Designing a nanobody against ribosomal RNA small subunit methyltransferase G

Our target is ribosomal RNA small subunit methyltransferase G from Pelodictyon phaeoclathratiforme. The site spans helices, strands and loops, with hydrophobic side chains lying among charged ones.

Here is the target sequence: MERMNDNVLTLQMLCAEQGMEIDLPTLQQLARYGDCLERWNHKINLISRKEDAPVIIKHIFHSLLITLYHSFREGEDVLDLGTGGGLPGIPLSLLFPRTRFLLVDATGKKIAACQAMITELGINNAIALHTRVEELKGVVFDTVLSRQVAPLDKLCSYSAPLLKAGGTLICLKGGNLENEIAAAMKSNKGQEGFPSKVELHPIHGISPFFSEKQIVIVHGKNSSANND

And here is the starting nanobody: DVQLVESGGGLVQPGGSLRLSCAASGFENSIFPSGWFRQAPGKEREFIGAIMVRSGATFYAVSVKGRFTISRDNSKNTLYLQMNSLRPEDTAVYYCAAQIFDEEENDGHTYWGQGTLVTVSS

The two are predicted to dock like this:
């Protein structure tokens, strides 16, 4: 009780400071996911063990910050590309039970763990699949999520064939992205005008644990018209 | 002894229908087959679709959407692929897959069936 309440209270307070109101059952499920993730991380490497921040902050709250800059719709199809331990896909699937999430990773062990956690948590709107991005040809999504450590121009090239018209790529990245953005914008001809616009949202002011971190939202041609 | 067995393939004329089955045995309760893939001769394997275990919601590749339907029979631990309005470009070996984590060995594995051949030709 008290340990579960500590993580629940921590997450509730951090979310409330950002104006995110999340009901208690959902906060409890997010905390349970954090516990699951830590247990599985003892068995296989799902997340870095070098971090000095709690999982509830560094990974789960971090994933939820996407919602400050993007609204997930009922019936929206979302791909979490390179999901690893289910991040950011599982936390977001708990927040948006009417949005549909496909979590993919090339590492079968990680996907086996994700599917086990999805089952344990009773998640109805997510599925984990062991597949390479090349095998997803012809499957299209409203949103692609990634927290992979890869240059933005590469993430854009992977994502472009997987996005519906007007779809977006959302990345959890860090560091100076100026050169990566320039490279991505330069190569958009071969990708049907994707990217056409990149939004950067620094999050270091939200917590010292997010120093140098940014949420990156990448749009194609048609999505800008809908945002106005 | 985890085993996936696809069946139901065969020769069919364009416009025809087939129903594929993927029967799973040796599985523990936590992981079921939930996705279909195919590989045409000389091509890379491609994802066709998947079904969410609890809700029954589905994802499909655009090339098959509206023609193919994925379903499950949880009592038989079987995944189905109903293929309608078949076209010559649907000719491929069809596979189902499952991800299984062995808690005793602390290791995860992807299991594939041997596949079932679908040929669409006049």
């Amino acid at each position: 009780m008290e340990r579960m309440n500590d993580n629940v209270l921590t997450l509730q307070m951090l979310c409330a400071e950002q104006g995110m109101e999340i009901d208690l059952p959902t906060l409890q499920q997010l905390a349970r996911y954090g516990d699951c993730l830590e247990r599985w991380n003892h068995k296989i490497n799902l997340i870095s063990r070098k971090e000095d921040a709690p999982v509830i902050i560094k990974h789960i709250f971090h994933s939820l910050l996407i919602t400050l800059y993007h609204s997930f719709r009922e019936g929206e199809d979302v791909l979490d590309l390179g999901t690893g331990g289910g991040l950011p896909g599982i936390p977001l699937s708990l927040l948006f039970p009417r949005t549909r999430f496909l979590l993919v990773d090339a590492t079968g062990k990680k996907i086996a763990a994700c599917q086990a956690m999805i089952t344990e948590l009773g998640i109805n709107n997510a599925i984990a699949l062991h597949t390479r991005v090349e095998e997803l040809k012809g499957v299209v999504f409203d949103t692609v999520l990634s927290r992979q450590v890869a240059p933005l121009d590469k993430l854009c090239s992977y994502s472009a064939p997987l996005l519906k018209a007007g779809g977006t790529l959302i990345c959890l990245k860090g560091g100076n992205l100026e050169n990566e953005i320039a490279a991505a914008m330069k190569s958009n001809k071969g990708q049907e005008g994707f990217p056409s616009k990149v939004e950067l949202h620094p999050i270091h002011g939200i917590s010292p644990f997010f120093s140098e971190k940014q949420i990156v939202i990448v749009h194609g041609k048609n999505s800008s018209a809908n945002n106005d | 002894d985890v085993q996936l067995v696809e069946s139901g393939g065969g020769l069919v004329q364009p416009g025809g229908s087939l129903r594929l089955s993927c029967a799973a045995s040796g599985f523990e309760n936590s992981i079921f087959p939930s996705g279909w893939f195919r590989q045409a001769p000389g091509k890379e394997r491609e994802f066709i679709g998947a079904i969410m275990v609890r809700s029954g919601a589905t994802f499909y590749a655009v090339s098959v959407k509206g023609r193919f339907t994925i379903s499950r029979d949880n009592s038989k631990n079987t995944l189905y692929l109903q293929m309608n309005s078949l076209r010559p470009e649907d000719t491929a070996v069809y596979y189902c897959a499952a991800q299984i984590f062995d808690e005793e060995e602390n290791d995860g594995h992807t299991y594939w069936g041997q596949g079932t051949l679908v040929t669409v030709s006049s």

We number each chain sequentially, without an antibody numbering scheme. At the start, the binder's CDR2 lies against the target's strands around Arg100 and Ile127, CDR3 reaches the helices carrying Trp40 and Ala112, and the framework meets the stretch around Glu135. Every structure here is computed, and every effect on binding comes from how a predictive model rates the interface, with nothing measured. Each mutant is built on, and compared with, the best design so far, which we call the incumbent.

1. We begin with Met52Asp and Gln99Phe. In CDR2, Met52 rests on the target's Arg100 and Asn125 through Ile127; in CDR3, Gln99 meets its Ile111 and His130. Predicted binding is greatly improved, and both substitutions stay. Phe99 extends its reach to target Gly108 and Ala112, Asp52 makes only glancing contact, and framework Glu44 and Lys65 form salt bridges with target Lys137 and Asp77. Wider packing and charge pairing may both help, but we cannot credit either substitution alone.

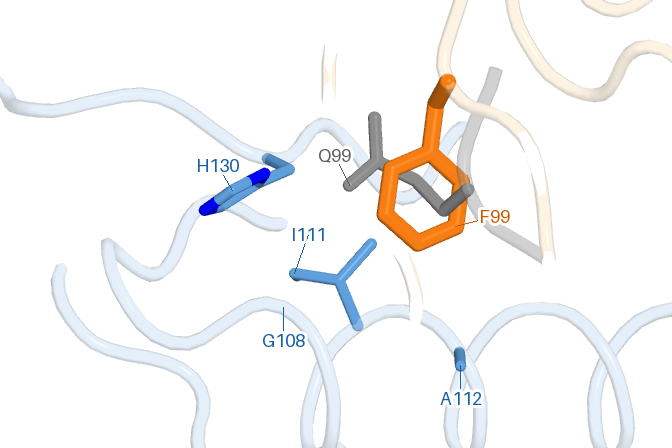
Gln99Phe, with the old side chain gray, the new one orange, and target Gly108, Ile111, Ala112 and His130 blue. The close-ups each come from a single predicted structure, whose polar contacts are dashed; the description keeps to bonds found in a majority of the models.

2. Next is Phe32Val in CDR1, where the ring only grazes target Gln115. This mutant is superior by the score and becomes the incumbent. Val32 has no stable target contact, though framework Phe37 now meets target Glu135. Perhaps removing an underused ring lets the binder settle better.

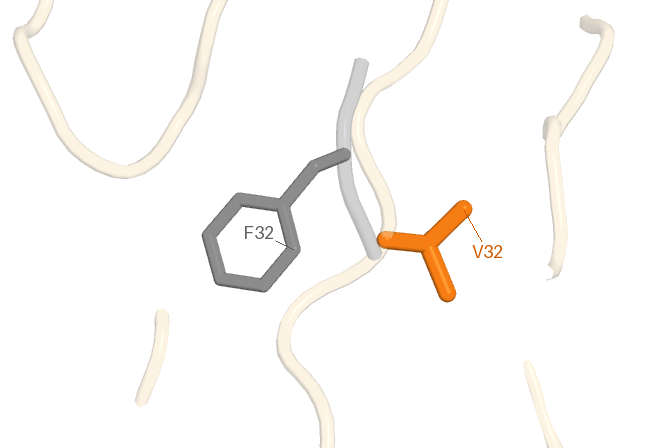
Phe32Val, with the old binder overlaid on the new pose and no target residue near enough to draw.

3. Ala57Ser adds a hydroxyl to a CDR2 residue lying against target Ile127. Predicted affinity is lower, so alanine stays. Serine keeps that contact and hydrogen-bonds to the backbone of target Asn124, a bond that may not repay the cost of taking the hydroxyl out of water in this setting.

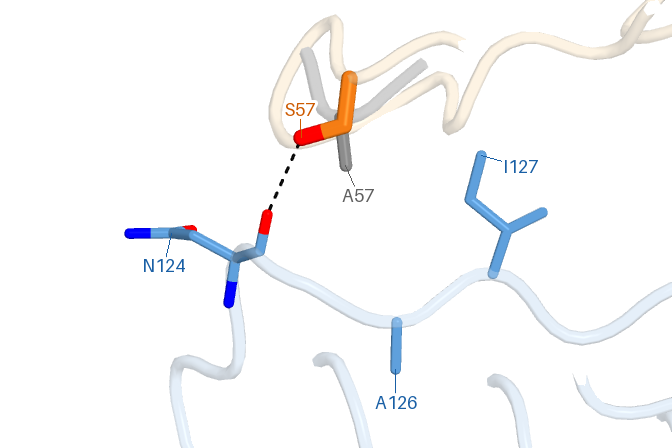
Ala57Ser beside target Asn124, Ala126 and Ile127.

4. Now consider Phe99Asn, Phe101Tyr and Gly108Val, all in CDR3. Phe99 covers the target's Gly108, Ile111, Ala112, Gln115 and His130; binder Phe101 touches Ala112; and binder Gly108 skims the same area. By the model, this mutant is more likely to bind, and we keep all three. Val108 packs on much of the ring's former patch and makes a backbone-to-backbone hydrogen bond with target Gly108. Asn99 bonds to the backbone of target His130, while Tyr101 stays on Ala112. The likely benefit is shared: hydrophobic cover survives while hydrogen bonds are added.

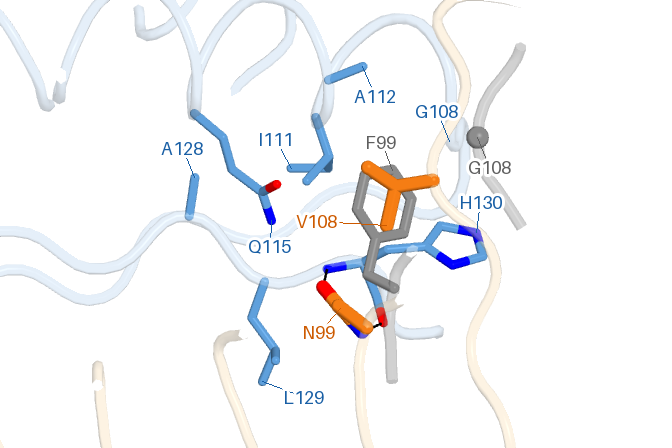
Phe99Asn and Gly108Val among target Gly108, Ile111, Ala112 and His130.

5. This mutant combines Asp52Asn, Glu105Thr and Asn106Asp. Asp52 now touches target Ile127, the backbone of Glu105 bonds to target Lys109, and Asn106 leans on target Trp40. Predicted binding is sharply reduced, and the incumbent stands. Asn52 adds a bond to the backbone of target Ala126, Thr105 keeps the backbone bond, and Asp106 leaves Trp40. The framework loses contacts with target Glu135, Lys137 and Val140, so a shift in the binder's seating may be responsible.

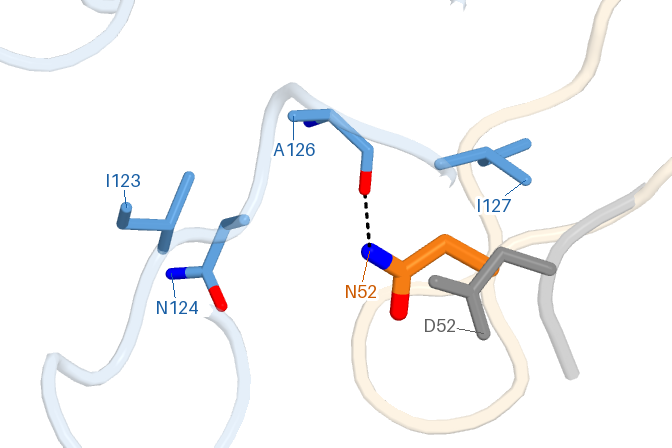
Asp52Asn near target Ile123, Asn124, Ala126 and Ile127.

6. Here Ala57Ser is paired with Glu103Pro. Ala57 sits on target Ile127, while Glu103 in CDR3 has no lasting partner. The pair is inferior by the score and is dropped. Ser57 again bonds to the backbone of target Asn124, and Pro103 finds no steady contact. The serine could account for the loss as before, although proline may also constrain the loop.

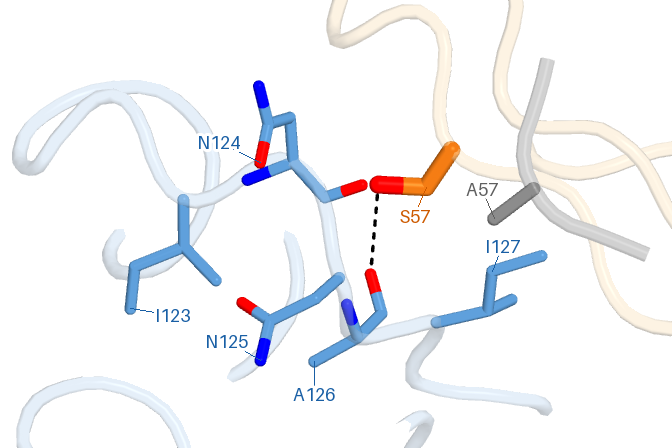
Ala57Ser alongside target Ile123 through Ile127.

7. Arg54Lys alters a CDR2 residue that hydrogen-bonds to target Thr119. Predicted binding is essentially unchanged, and we keep arginine. Lysine only brushes Thr119, which suggests that this bond contributes little.

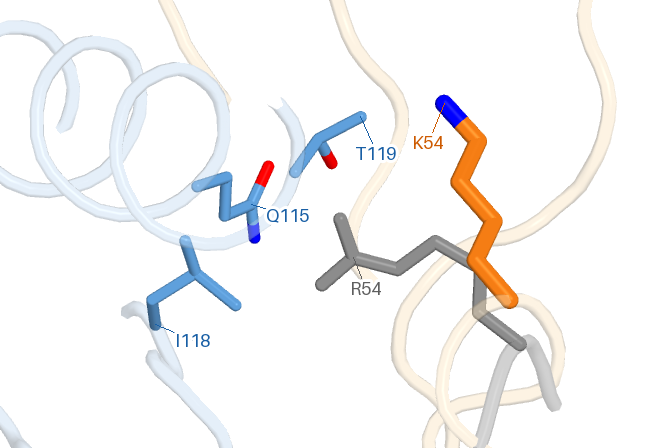
Arg54Lys with target Gln115, Ile118 and Thr119.

8. Take Arg54Ser, Phe59Glu and Glu105Leu together. Arg54 and Glu105 bond to target Thr119 and Lys109, and Phe59 in CDR2 nestles among the target's Asp77, Arg100, Phe101, Leu102, Ile127 and Phe141. Predicted affinity is far lower, so nothing carries forward. The model cannot place this binder reliably. A plausible cause is trading a well-packed ring for a negative charge near Asp77, though that substitution is not isolated.

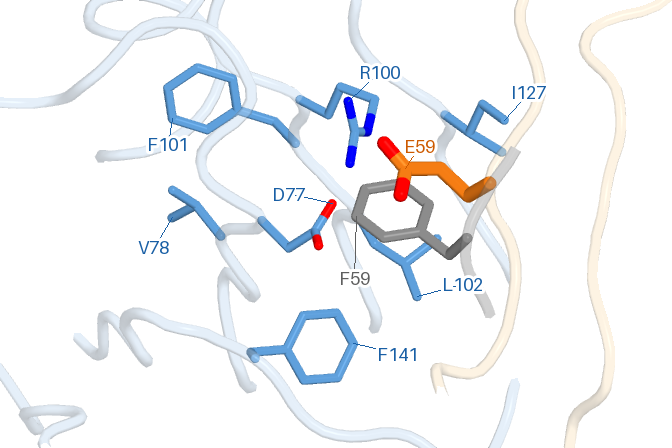
Phe59Glu amid target Asp77, Arg100, Leu102 and Phe141.

9. We turn to Ile51Thr, Phe59Arg and Tyr101Trp. Ile51 in CDR2 just reaches target Ile127, Phe59 occupies the patch we have described, and Tyr101 meets target Ala112. The model finds this mutant much less likely to bind, and the incumbent remains. There is no trustworthy pose from which to read contacts. Losing Phe59 is again a suspect, but either companion could contribute.

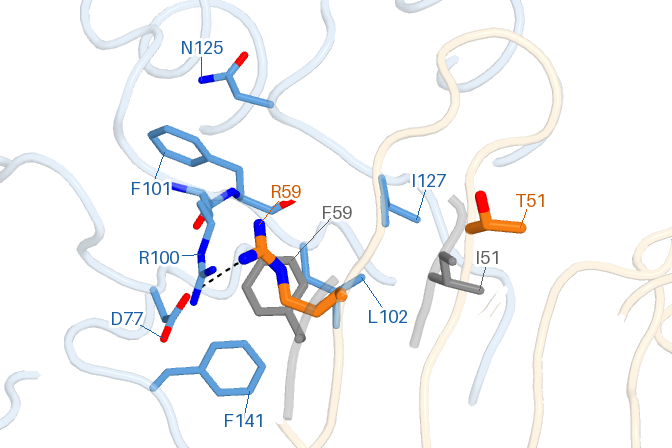
Phe59Arg and Ile51Thr near target Asp77, Arg100, Ile127 and Phe141.

10. In CDR3 we have Asn99His, Asn106Ser and Val108Glu. Asn99 bonds to target His130, Asn106 touches target Trp40, and Val108 covers the patch around target Ile111 and Ala112. The mutant is far inferior by the score and is set aside. Its placement is uncertain, so we can only infer that glutamate suits this largely nonpolar patch poorly, or that histidine cannot reproduce the asparagine's bond.

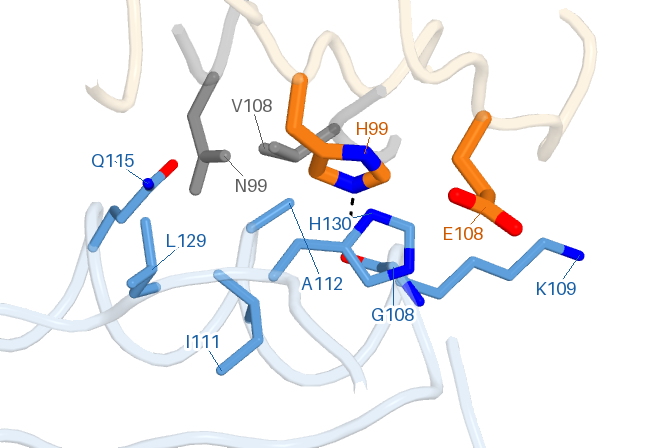
Asn99His and Val108Glu with target Gly108, Ile111, Ala112 and His130.

11. Now Glu105Thr and Asn106Asp come as a pair, at the residues touching target Lys109 and Trp40. Predicted affinity is about the same, and the incumbent holds. Thr105 keeps the backbone bond, which needs no particular side chain, and Asp106 gives up Trp40 at no evident cost. That points to Asp52Asn as the damaging substitution in mutant 5, at least in that combination, although its own contacts do not explain why.

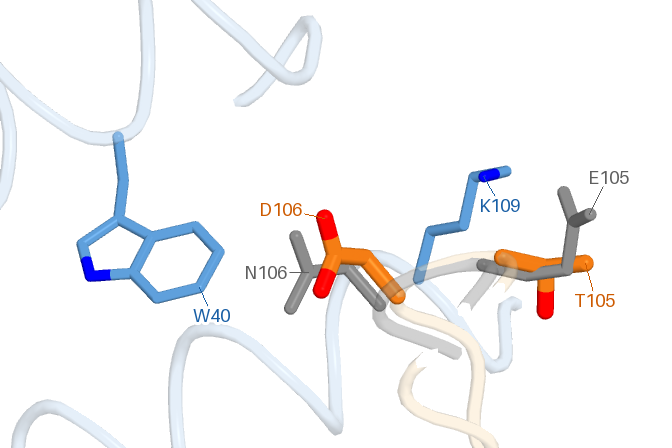
Asn106Asp and Glu105Thr beside target Trp40 and Lys109.

12. Next come Pro33Val, Ser55Leu and Ala57Ser. Pro33 in CDR1 rests on target Gln115 and Ile127; in CDR2, Ser55 touches target Asn124 and Ala57 touches Ile127. Predicted binding is improved, giving us a new incumbent. Val33 keeps the proline's partners, Leu55 reaches target Ile118 and Gly122, and Ser57 bonds to the Asn124 backbone. Framework Phe47 also gains target Leu102 and Leu129. Since Ala57Ser alone was unfavorable, the new hydrophobic packing may outweigh its cost or change its surroundings.

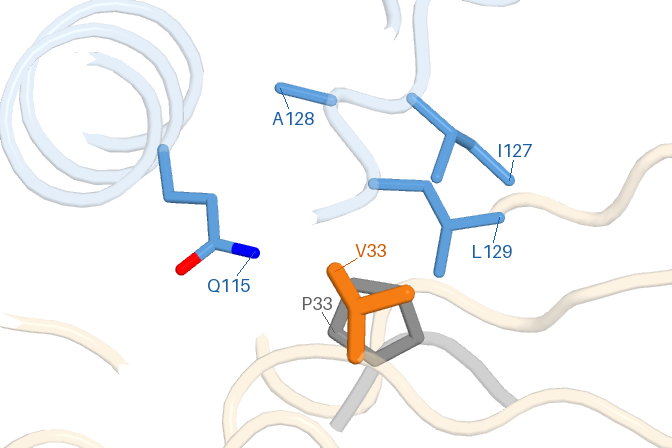
Pro33Val facing target Gln115, Ile127, Ala128 and Leu129.

13. Consider Arg54Thr, Phe59Arg and Glu105Ala. Arg54 now hardly reaches target Thr119, Phe59 lies in its patch by target Leu102 and Phe141, and Glu105 bonds to target Lys109. Predicted affinity is lower, and we keep none of them. Thr54 and Ala105 behave like their predecessors. Arg59 gains a salt bridge with target Asp77, but loses the target's Phe101 and Leu102 and approaches its positively charged Arg100. Lost packing and repulsion probably outweigh the bridge.

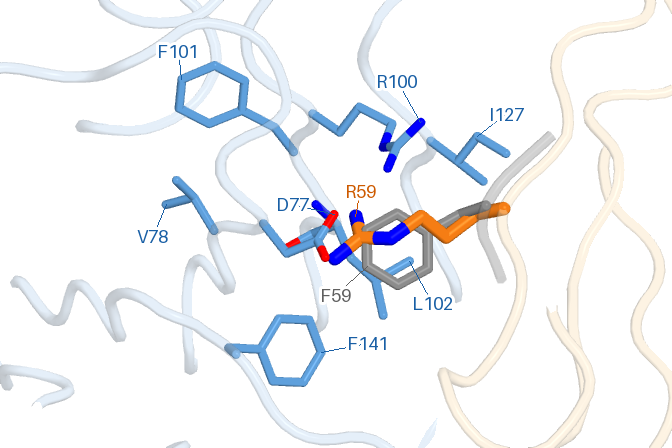
Phe59Arg among target Asp77, Arg100, Phe101, Leu102 and Phe141.

14. Val32Thr changes a CDR1 residue that by now lies against target Gln115. By the model, the mutant is about as likely to bind, so valine stays. Threonine, similar in shape, hydrogen-bonds to Gln115, apparently an even exchange for the packing.

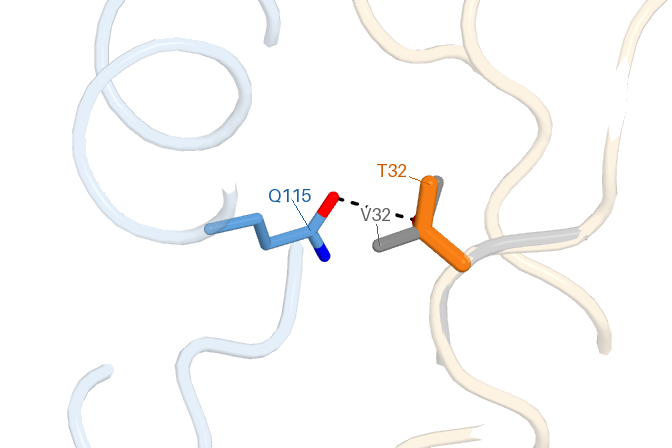
Val32Thr next to target Gln115.

15. This mutant carries Val33Tyr, Leu55Ile and Ser57Thr. Val33 touches target Gln115 and Ile127, Leu55 meets target Ile118 and Gly122, and Ser57 bonds to target Asn124. Predicted binding is greatly reduced, and the incumbent stays. Tyr33 adds target Ala128 and Leu129 and Thr57 keeps the bond, but Ile55 loses the leucine's partners, and binder Ala50 and Asp52 come off Ile127. The larger ring or the altered branching may push CDR2 out of place.

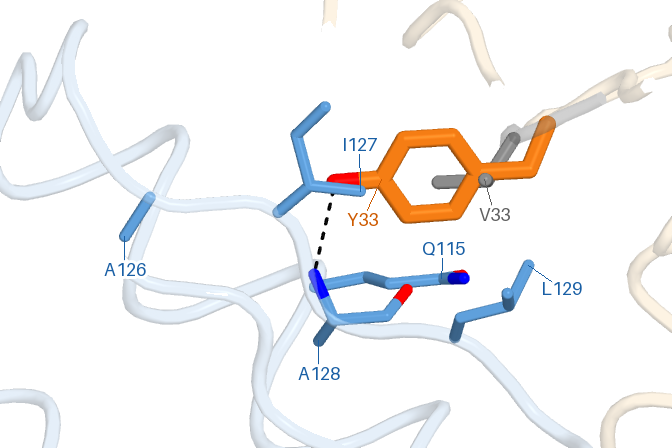
Val33Tyr against target Gln115 and Ala126 through Leu129.

The best design overall is mutant 12, with a confidently modelled interface and far higher predicted affinity than the start. It carries Phe32Val, Pro33Val, Met52Asp, Ser55Leu, Ala57Ser, Gln99Asn, Phe101Tyr and Gly108Val.

Here is its sequence: DVQLVESGGGLVQPGGSLRLSCAASGFENSIVVSGWFRQAPGKEREFIGAIDVRLGSTFYAVSVKGRFTISRDNSKNTLYLQMNSLRPEDTAVYYCAANIYDEEENDVHTYWGQGTLVTVSS

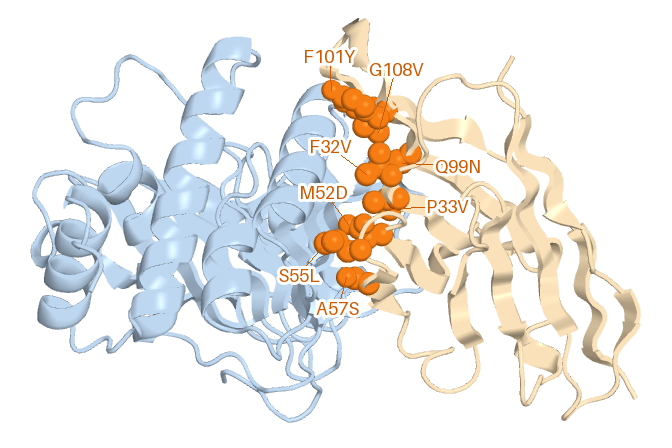
The final complex, with the target pale blue, the binder pale orange, and side chains that differ from the start as orange spheres.

So what does this target want from a binder? In CDR2, the predictions favor an aromatic Phe59 against target Leu102 and Phe141, aspartate at 52, and a hydrophobic Leu55 reaching target Ile118, accompanied by compact Ser57 and, in CDR1, Val33. In CDR3, they favor nonpolar Val108 by target Ala112, together with Asn99 bonding to the backbone of target His130. The framework, never varied here, supplies Phe47 packing and salt bridges to target Asp77, Glu135 and Lys137.

Binder position 32 does better with a small side chain, while 54, 105 and 106 tolerate some change. The predictions argue against charge at 59 or 108, asparagine at 52, and bulk at 33 with beta-branching at 55 and 57, though each warning comes from combined substitutions. Above all, they favor preserving the packing over adding a lone hydrogen bond or salt bridge.